The target is a YbaK/EbsC family protein from Bacillota, possibly one domain of a longer chain. The binding site combines methionine-containing strands with neighbouring lysine-rich loops and helices.

Target sequence: MSSESVRKQFEEEGIADRIMTFDSSSATVELAAQDIGCAPAEICKTMAFDVDGRTVLICMAGDAKISNHAYKEKFHKKAKMLKGDEVAERTSHPIGGVCPFGLPEGCEVYLDESLKRFEYVYPACGSVNNAVKLTLAELEKYSGYQEWISVTSLPE

Starting 64-residue minibinder: DYFNFDLDEEELRRFKAAHPEWSRAFARQHGFSLEEAERIVYQIFLDVFEPETIADFLGDEDDQ

Predicted structure:
Amino acid sequence: MSSESVRKQFEEEGIADRIMTFDSSSATVELAAQDIGCAPAEICKTMAFDVDGRTVLICMAGDAKISNHAYKEKFHKKAKMLKGDEVAERTSHPIGGVCPFGLPEGCEVYLDESLKRFEYVYPACGSVNNAVKLTLAELEKYSGYQEWISVTSLPE
Amino acid sequence: DYFNFDLDEEELRRFKAAHPEWSRAFARQHGFSLEEAERIVYQIFLDVFEPETIADFLGDEDDQ
């Protein structure tokens, strides 16, 4: 279902053969980094938020965390995550597999500046056990992003 | 599939009480036990938010 929508998009883009699939879960940053063999910071994690009924996806580096202040300055609302079944209903992706690809119409994608530290980043591809290796330019091209934002803080 | 996270059990307990829909959906979607799903989902929240923010969600969720 959601992996099918990502695969369909990637087939049209000519990159479906780049999807990596694992025997074990990659739902968390630690698990994904272990499966891929990359640094946890290179993971591109995507979280879905509700902003006044809009579905907003924010992609950020694996070691970045939402800054409440920066988020509120950007969106003028306190961070409100989608609940349980809303994730799949509004993004077509399961919890732990949310990514900026294969999205239903109306989803807004934002890329966080924390990702710009890396040549390659590793987002999910719509399941808890898959990922893809992309350059930042490829992430920009395939995500259909709205803009780059700065709503995270990095560990000290 | 065994997930060994270094989690605060008190915070986990409060999290699963406040966000039961998340854990139930995750368990159903992926065929995990509820206990496994609770731990994974909490770690997903920790990946994205500082612990103090998660504590605010626990309080805010109760007010809704």

The binder began with Trp22 of helix 1 against target Met81 to Gly84, Val87 and Ile95. Binder Val48, in helix 2, lay against target Lys45, Met47 and Met60. All structures and effects here were computed, and none was confirmed by experiment. Each candidate was built on the reference, the best design up to that point.

## Candidate 1

Phe26Ile/Phe57Tyr scored below the reference. Binder Phe26 had packed against target Ala27 and Ile95, whereas isoleucine kept only Ile95. Tyr57 merely grazed target Met81, where phenylalanine had packed, and binder Trp22 lost its hydrogen bond to the target's Leu82 backbone. Looser packing at either position could explain the drop.

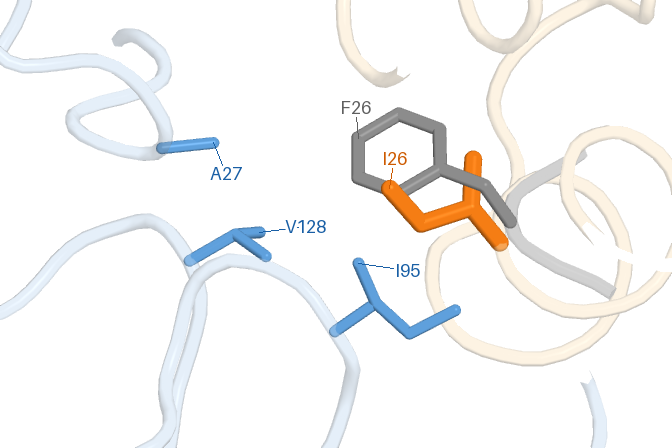
Phe26Ile, with the old side chain gray, the new one orange, and target Ala27, Ile95 and Val128 blue. These views use one predicted model apiece and draw its polar contacts as dashes; a bond that most other predictions lack is treated as absent in the text.

## Candidate 2

With Glu21Pro/Ala25Gly, predicted binding was weaker. Binder Ala25 had rested on target Gly84, and Glu21 had brushed it, but neither new residue held a contact. The salt bridge from binder Arg28 to target Asp85 also went. Proline and glycine both tend to destabilize helices, so helix 1 may have been unsettled.

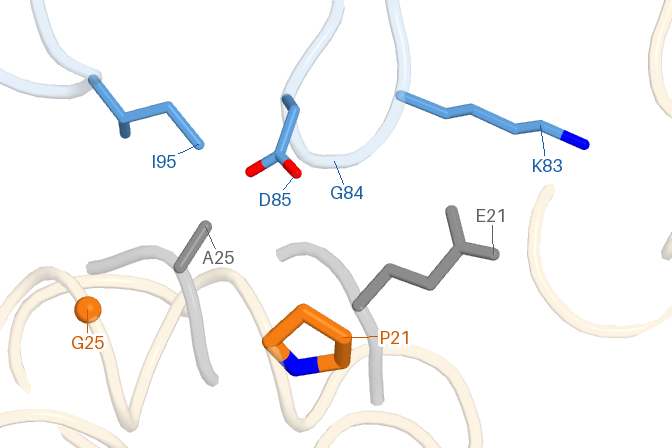
Glu21Pro/Ala25Gly near target Lys83, Gly84, Asp85 and Ile95.

## Candidate 3

Phe5Lys/Val48Glu ranked far lower, and the binder could not be placed reliably. Binder Phe5 had only skimmed target Thr28, but Val48 had sat against target Met47 and Met60. Burying a carboxylate among methionines is a plausible cause, though the lysine may have contributed.

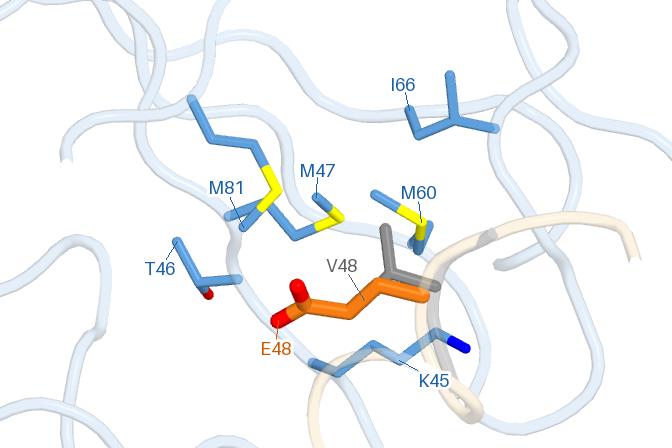
Val48Glu with target Lys45, Met47, Met60 and Ile66.

## Candidate 4

Ala25Arg/Glu50Lys weakened the modelled interaction. Binder Arg25 gave up alanine's packing on target Gly84 and took over the Asp85 salt bridge from binder Arg28. Lys50 lay against target Lys65, which glutamate had only brushed, bringing like charges together. Binder Trp22 also lost its hydrogen bond.

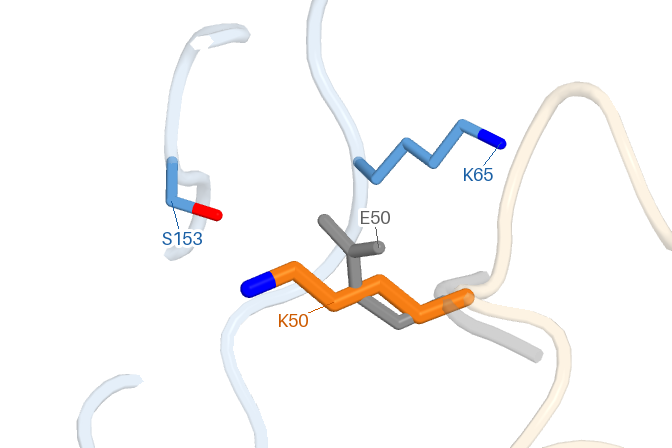
Glu50Lys beside target Lys65 and Ser153.

## Candidate 5

Phe5Ile/Glu50Asn scored below the reference. Binder Ile5 lost the faint contact with target Thr28, Asn50 settled against target Lys65, and binder Val48 slipped off target Met60. These small shifts offer no clear explanation.

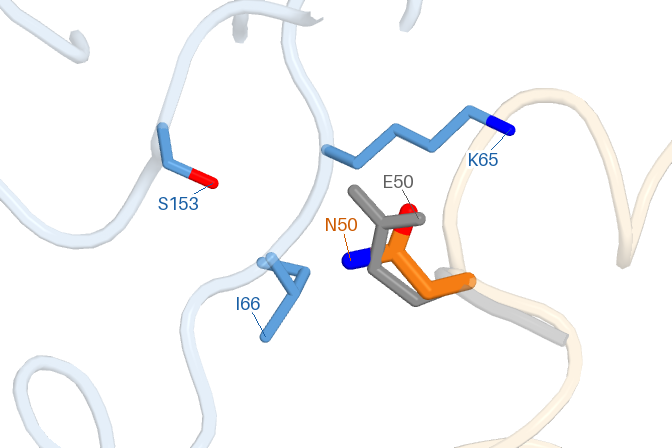
Glu50Asn near target Lys65, Ile66 and Ser153.

## Candidate 6

Arg28His/His30Gly left predicted binding about the same, and the reference stayed. Binder position 28 lost its salt bridge to target Asp85. Position 30 lost its packing on target Pro94 and Val128 and its hydrogen bond to the Ile95 backbone. Either these contacts were dispensable or new ones compensated, such as binder Phe32 against target Ser25.

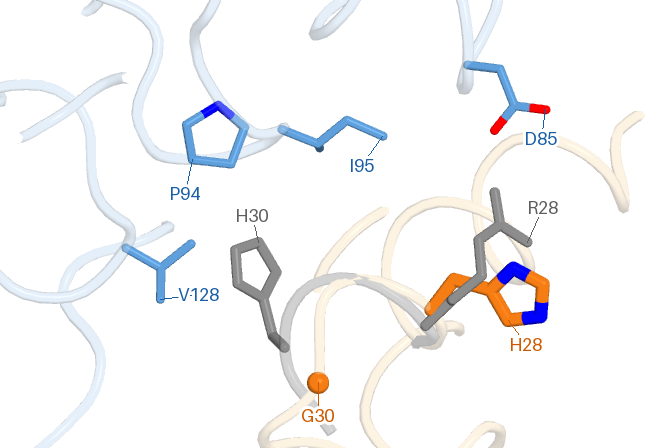
Arg28His/His30Gly with target Asp85, Pro94, Ile95 and Val128.

## Candidate 7

Leu46Ile/Phe49Met ranked lower. Binder position 46 kept its backbone hydrogen bond to target Lys65. Binder Met49 still reached target Ile66 and Met81 but not the target's own Phe49, and binder Trp22 lost target Val87 and Ile95. A flat ring may fill this hydrophobic patch better than a flexible chain.

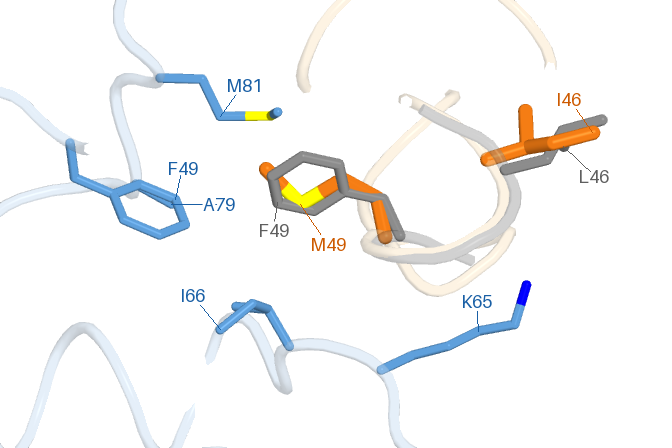
Leu46Ile/Phe49Met with target Phe49, Lys65, Ile66 and Met81.

## Candidate 8

For Ala25Leu/Glu61Arg, predicted binding was weaker. Binder position 61 had no lasting target contact either way. Leu25 packed on target Asp85 instead of Gly84, while binder Trp22 and Gln29 lost hydrogen bonds and Arg28 lost its salt bridge. Alongside the glycine and arginine results, this suggests that alanine suits the spot by being small yet helix-friendly.

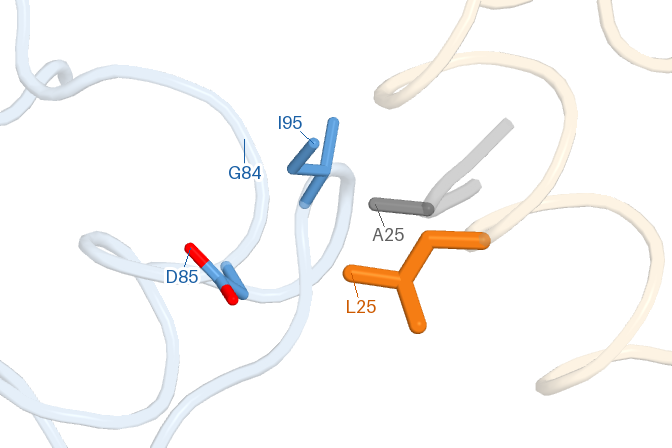
Ala25Leu near target Gly84, Asp85 and Ile95.

## Candidate 9

Phe26Trp/Ile44Lys scored far below the reference and gave no dependable binding pose. Binder Phe26 and Ile44 had both packed on target Ala27. A larger ring may have crowded that area, or lysine may have brought charge into a nonpolar contact.

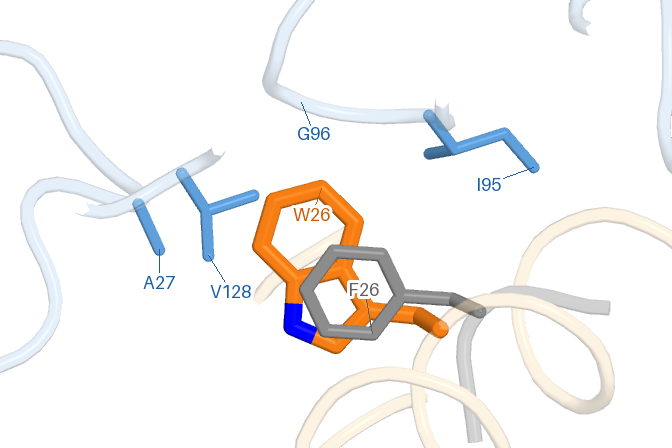
Phe26Trp with target Ala27, Ile95, Gly96 and Val128.

## Candidate 10

Gln43Tyr/Val48Tyr ranked level with the reference and was not kept. Binder Tyr43 lay on target Thr28, as glutamine had. Tyr48 retained valine's contacts and added packing and a hydrogen bond at target Thr46, while binder Phe26 left target Ala27. The extra contacts brought no net benefit in this pairing.

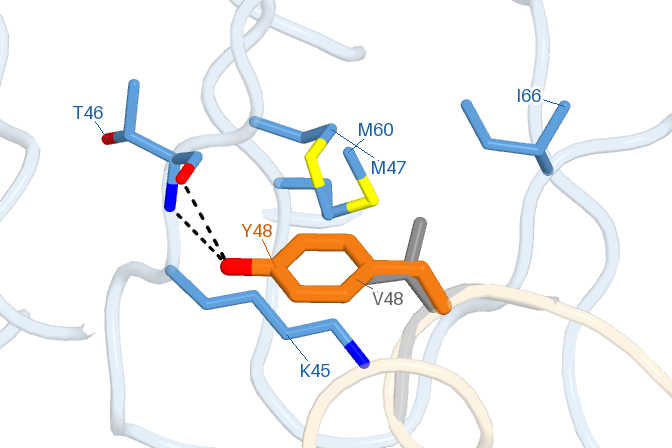
Val48Tyr among target Lys45, Thr46, Met47, Met60 and Ile66.

## Candidate 11

With Trp22Ser/Phe49Pro, predicted binding was far weaker and the binder's position became uncertain. Binder Trp22 had spanned target Met81 to Gly84, Val87 and Ile95, and binder Phe49 had covered target Phe49, Ile66 and Met81. Removing both rings probably stripped away much of the hydrophobic interface, though their separate shares are unknown.

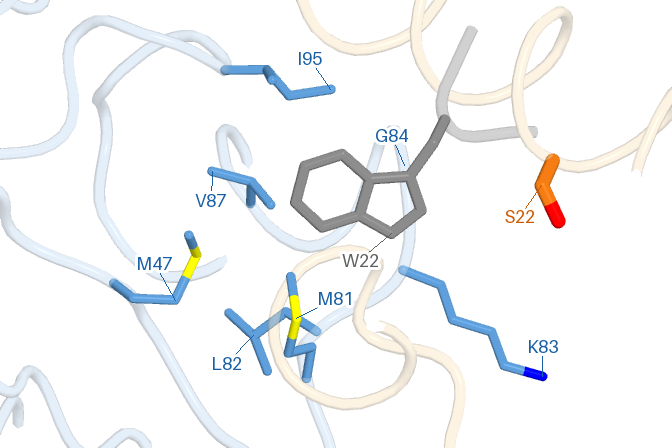
Trp22Ser laid onto the earlier design's pose, with target Met81, Leu82, Val87 and Ile95.

## Candidate 12

His30Asn/Val48Tyr strengthened the modelled interaction and became the reference. Binder Asn30 let go of target Pro94 but kept Val128 and the hydrogen bond to the Ile95 backbone. Tyr48 again reached the target's Thr46 backbone, as suits a ring with a polar tip, and binder Phe26 gained target Val128. Since Tyr48 had made no net difference alongside Tyr43, the gain cannot be credited to it alone.

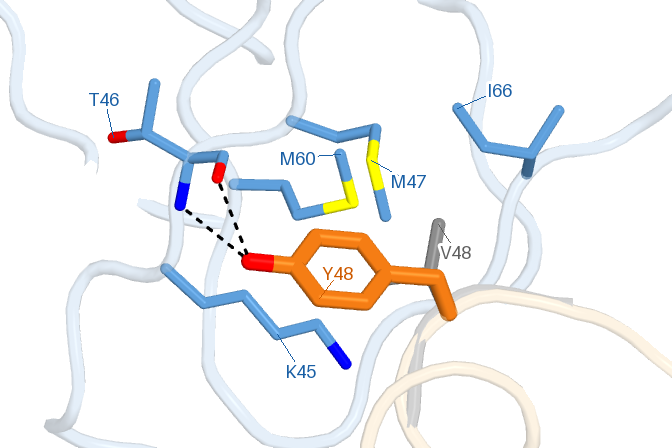
Val48Tyr with target Lys45, Thr46, Met47, Met60 and Ile66.

## Candidate 13

Pro20Glu/Thr53Asp scored above the new reference and replaced it. Binder Asp53 only grazed target Ile66 and Asn68, losing threonine's hydrogen bond to Asn68. Position 20 made no stable contact before or after, but neighbouring Glu21 now packed on target Lys83 and hydrogen-bonded to the backbone of Gly84 and Asp85. Removing proline may have let helix 1 seat better.

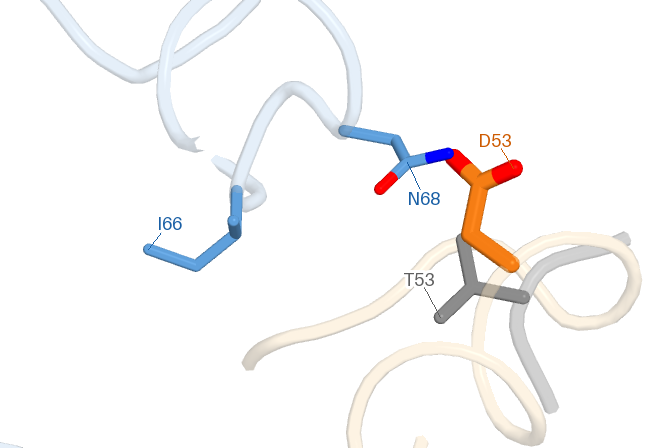
Thr53Asp beside target Ile66 and Asn68.

## Candidate 14

Phe49Tyr/Glu50Pro ranked about the same and was not carried forward. Binder Tyr49 covered target Phe49, Ile66 and Met81 just as phenylalanine had, consistent with the ring being what matters. Pro50 took over glutamate's packing on target Lys65.

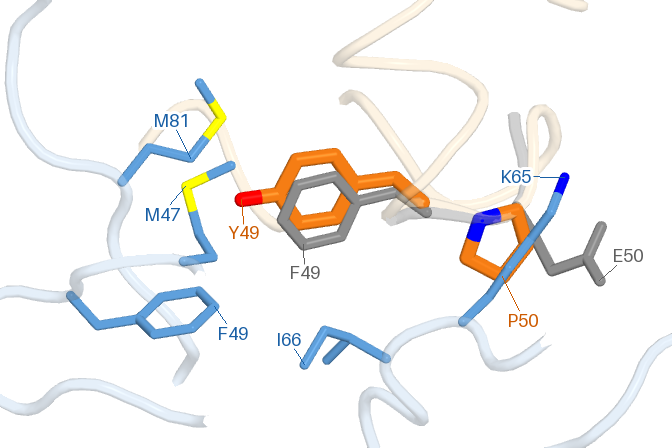
Phe49Tyr/Glu50Pro with target Phe49, Lys65, Ile66 and Met81.

## Candidate 15

With Lys16Arg/Glu50Pro, predicted binding hardly moved, so the reference stood. Binder position 16 kept its charge and still made no steady contact. Pro50 again lay on target Lys65, suggesting that this design did not need a negative charge there.

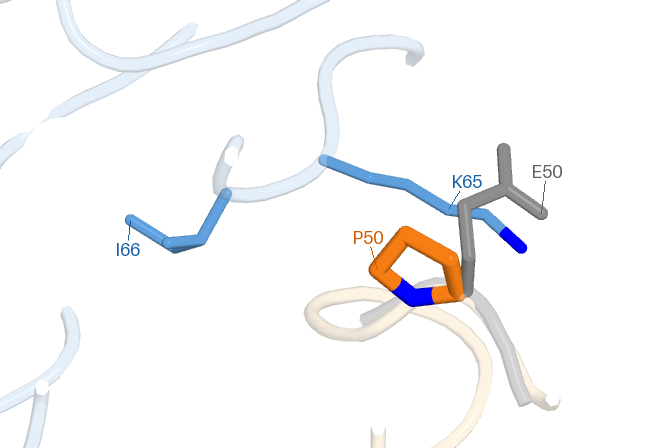
Glu50Pro near target Lys65 and Ile66.

## Candidate 16

Glu50Pro/Phe57Asn scored on a par with the reference, which was retained. Pro50 stayed on target Lys65. Binder Phe57 had by now packed on target Phe49, Ile66, Asn68, Tyr71, Ala79 and Met81. Asparagine kept the backbone hydrogen bond with Met81 and exchanged the packing for hydrogen bonds to Asn68 and the Ala79 backbone, which may have compensated.

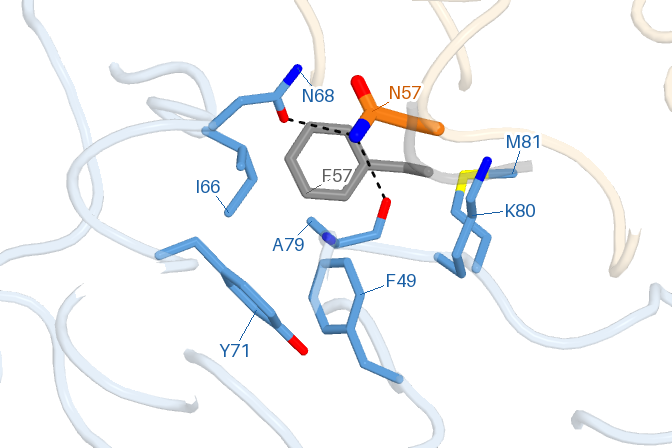
Phe57Asn with target Phe49, Asn68, Tyr71, Ala79 and Met81.

## Candidate 17

Glu50Gln/Leu58Gln left the modelled interaction essentially unchanged and was not kept. Binder Gln50 only brushed target Lys65, where glutamate had packed. Position 58 skimmed target Met81 before and after, with glutamine also grazing Lys83. Both positions appear peripheral.

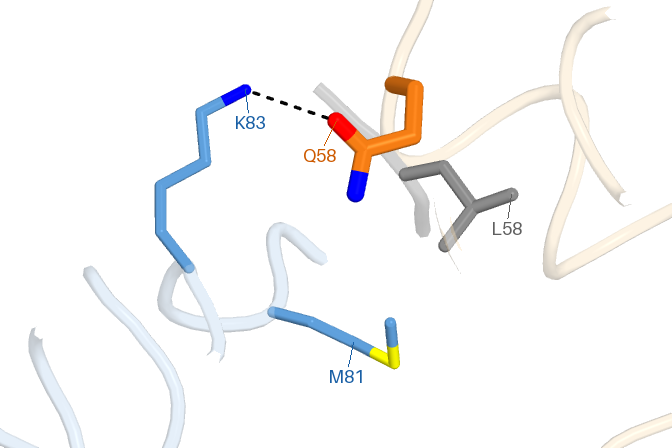
Leu58Gln near target Met81 and Lys83.

## What the predictions favor

The best design was candidate 13, carrying Pro20Glu/His30Asn/Val48Tyr/Thr53Asp. It ranked far higher than the start, with a confidently predicted interface.

Final sequence: DYFNFDLDEEELRRFKAAHEEWSRAFARQNGFSLEEAERIVYQIFLDYFEPEDIADFLGDEDDQ

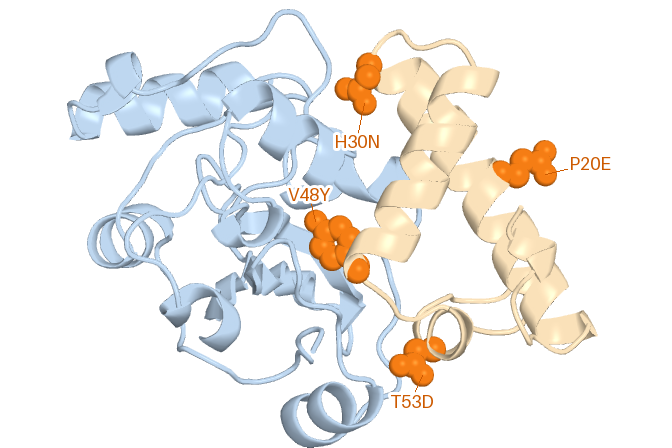
The final complex, with the target pale blue, the binder pale orange, and side chains that differ from the start as orange spheres.

Because replacements came in pairs, preferences at single positions remain inferences. The predictions favor an aromatic core on the binder: Trp22 against target Met81 and Ile95, Phe26 against target Ala27 and Ile95, and phenylalanine or tyrosine at 49 against target Phe49, Ile66 and Met81. Binder position 48 suits an uncharged residue over target Met47 and Met60, with tyrosine also reaching Thr46.

Around that core, the models favor alanine at binder position 25, a proline-free stretch at 20 and 21, and hydrogen bonds to the target's backbone at Gly84 and Ile95. Binder positions 28, 30, 57 and 58 allowed some variation, as did 50, although the candidates with lysine or asparagine there ranked lower. The changes most worth avoiding are those in the designs that lost a reliable pose, especially charge at binder position 44 or 48, a larger ring at 26, and removal of the rings at 22 and 49.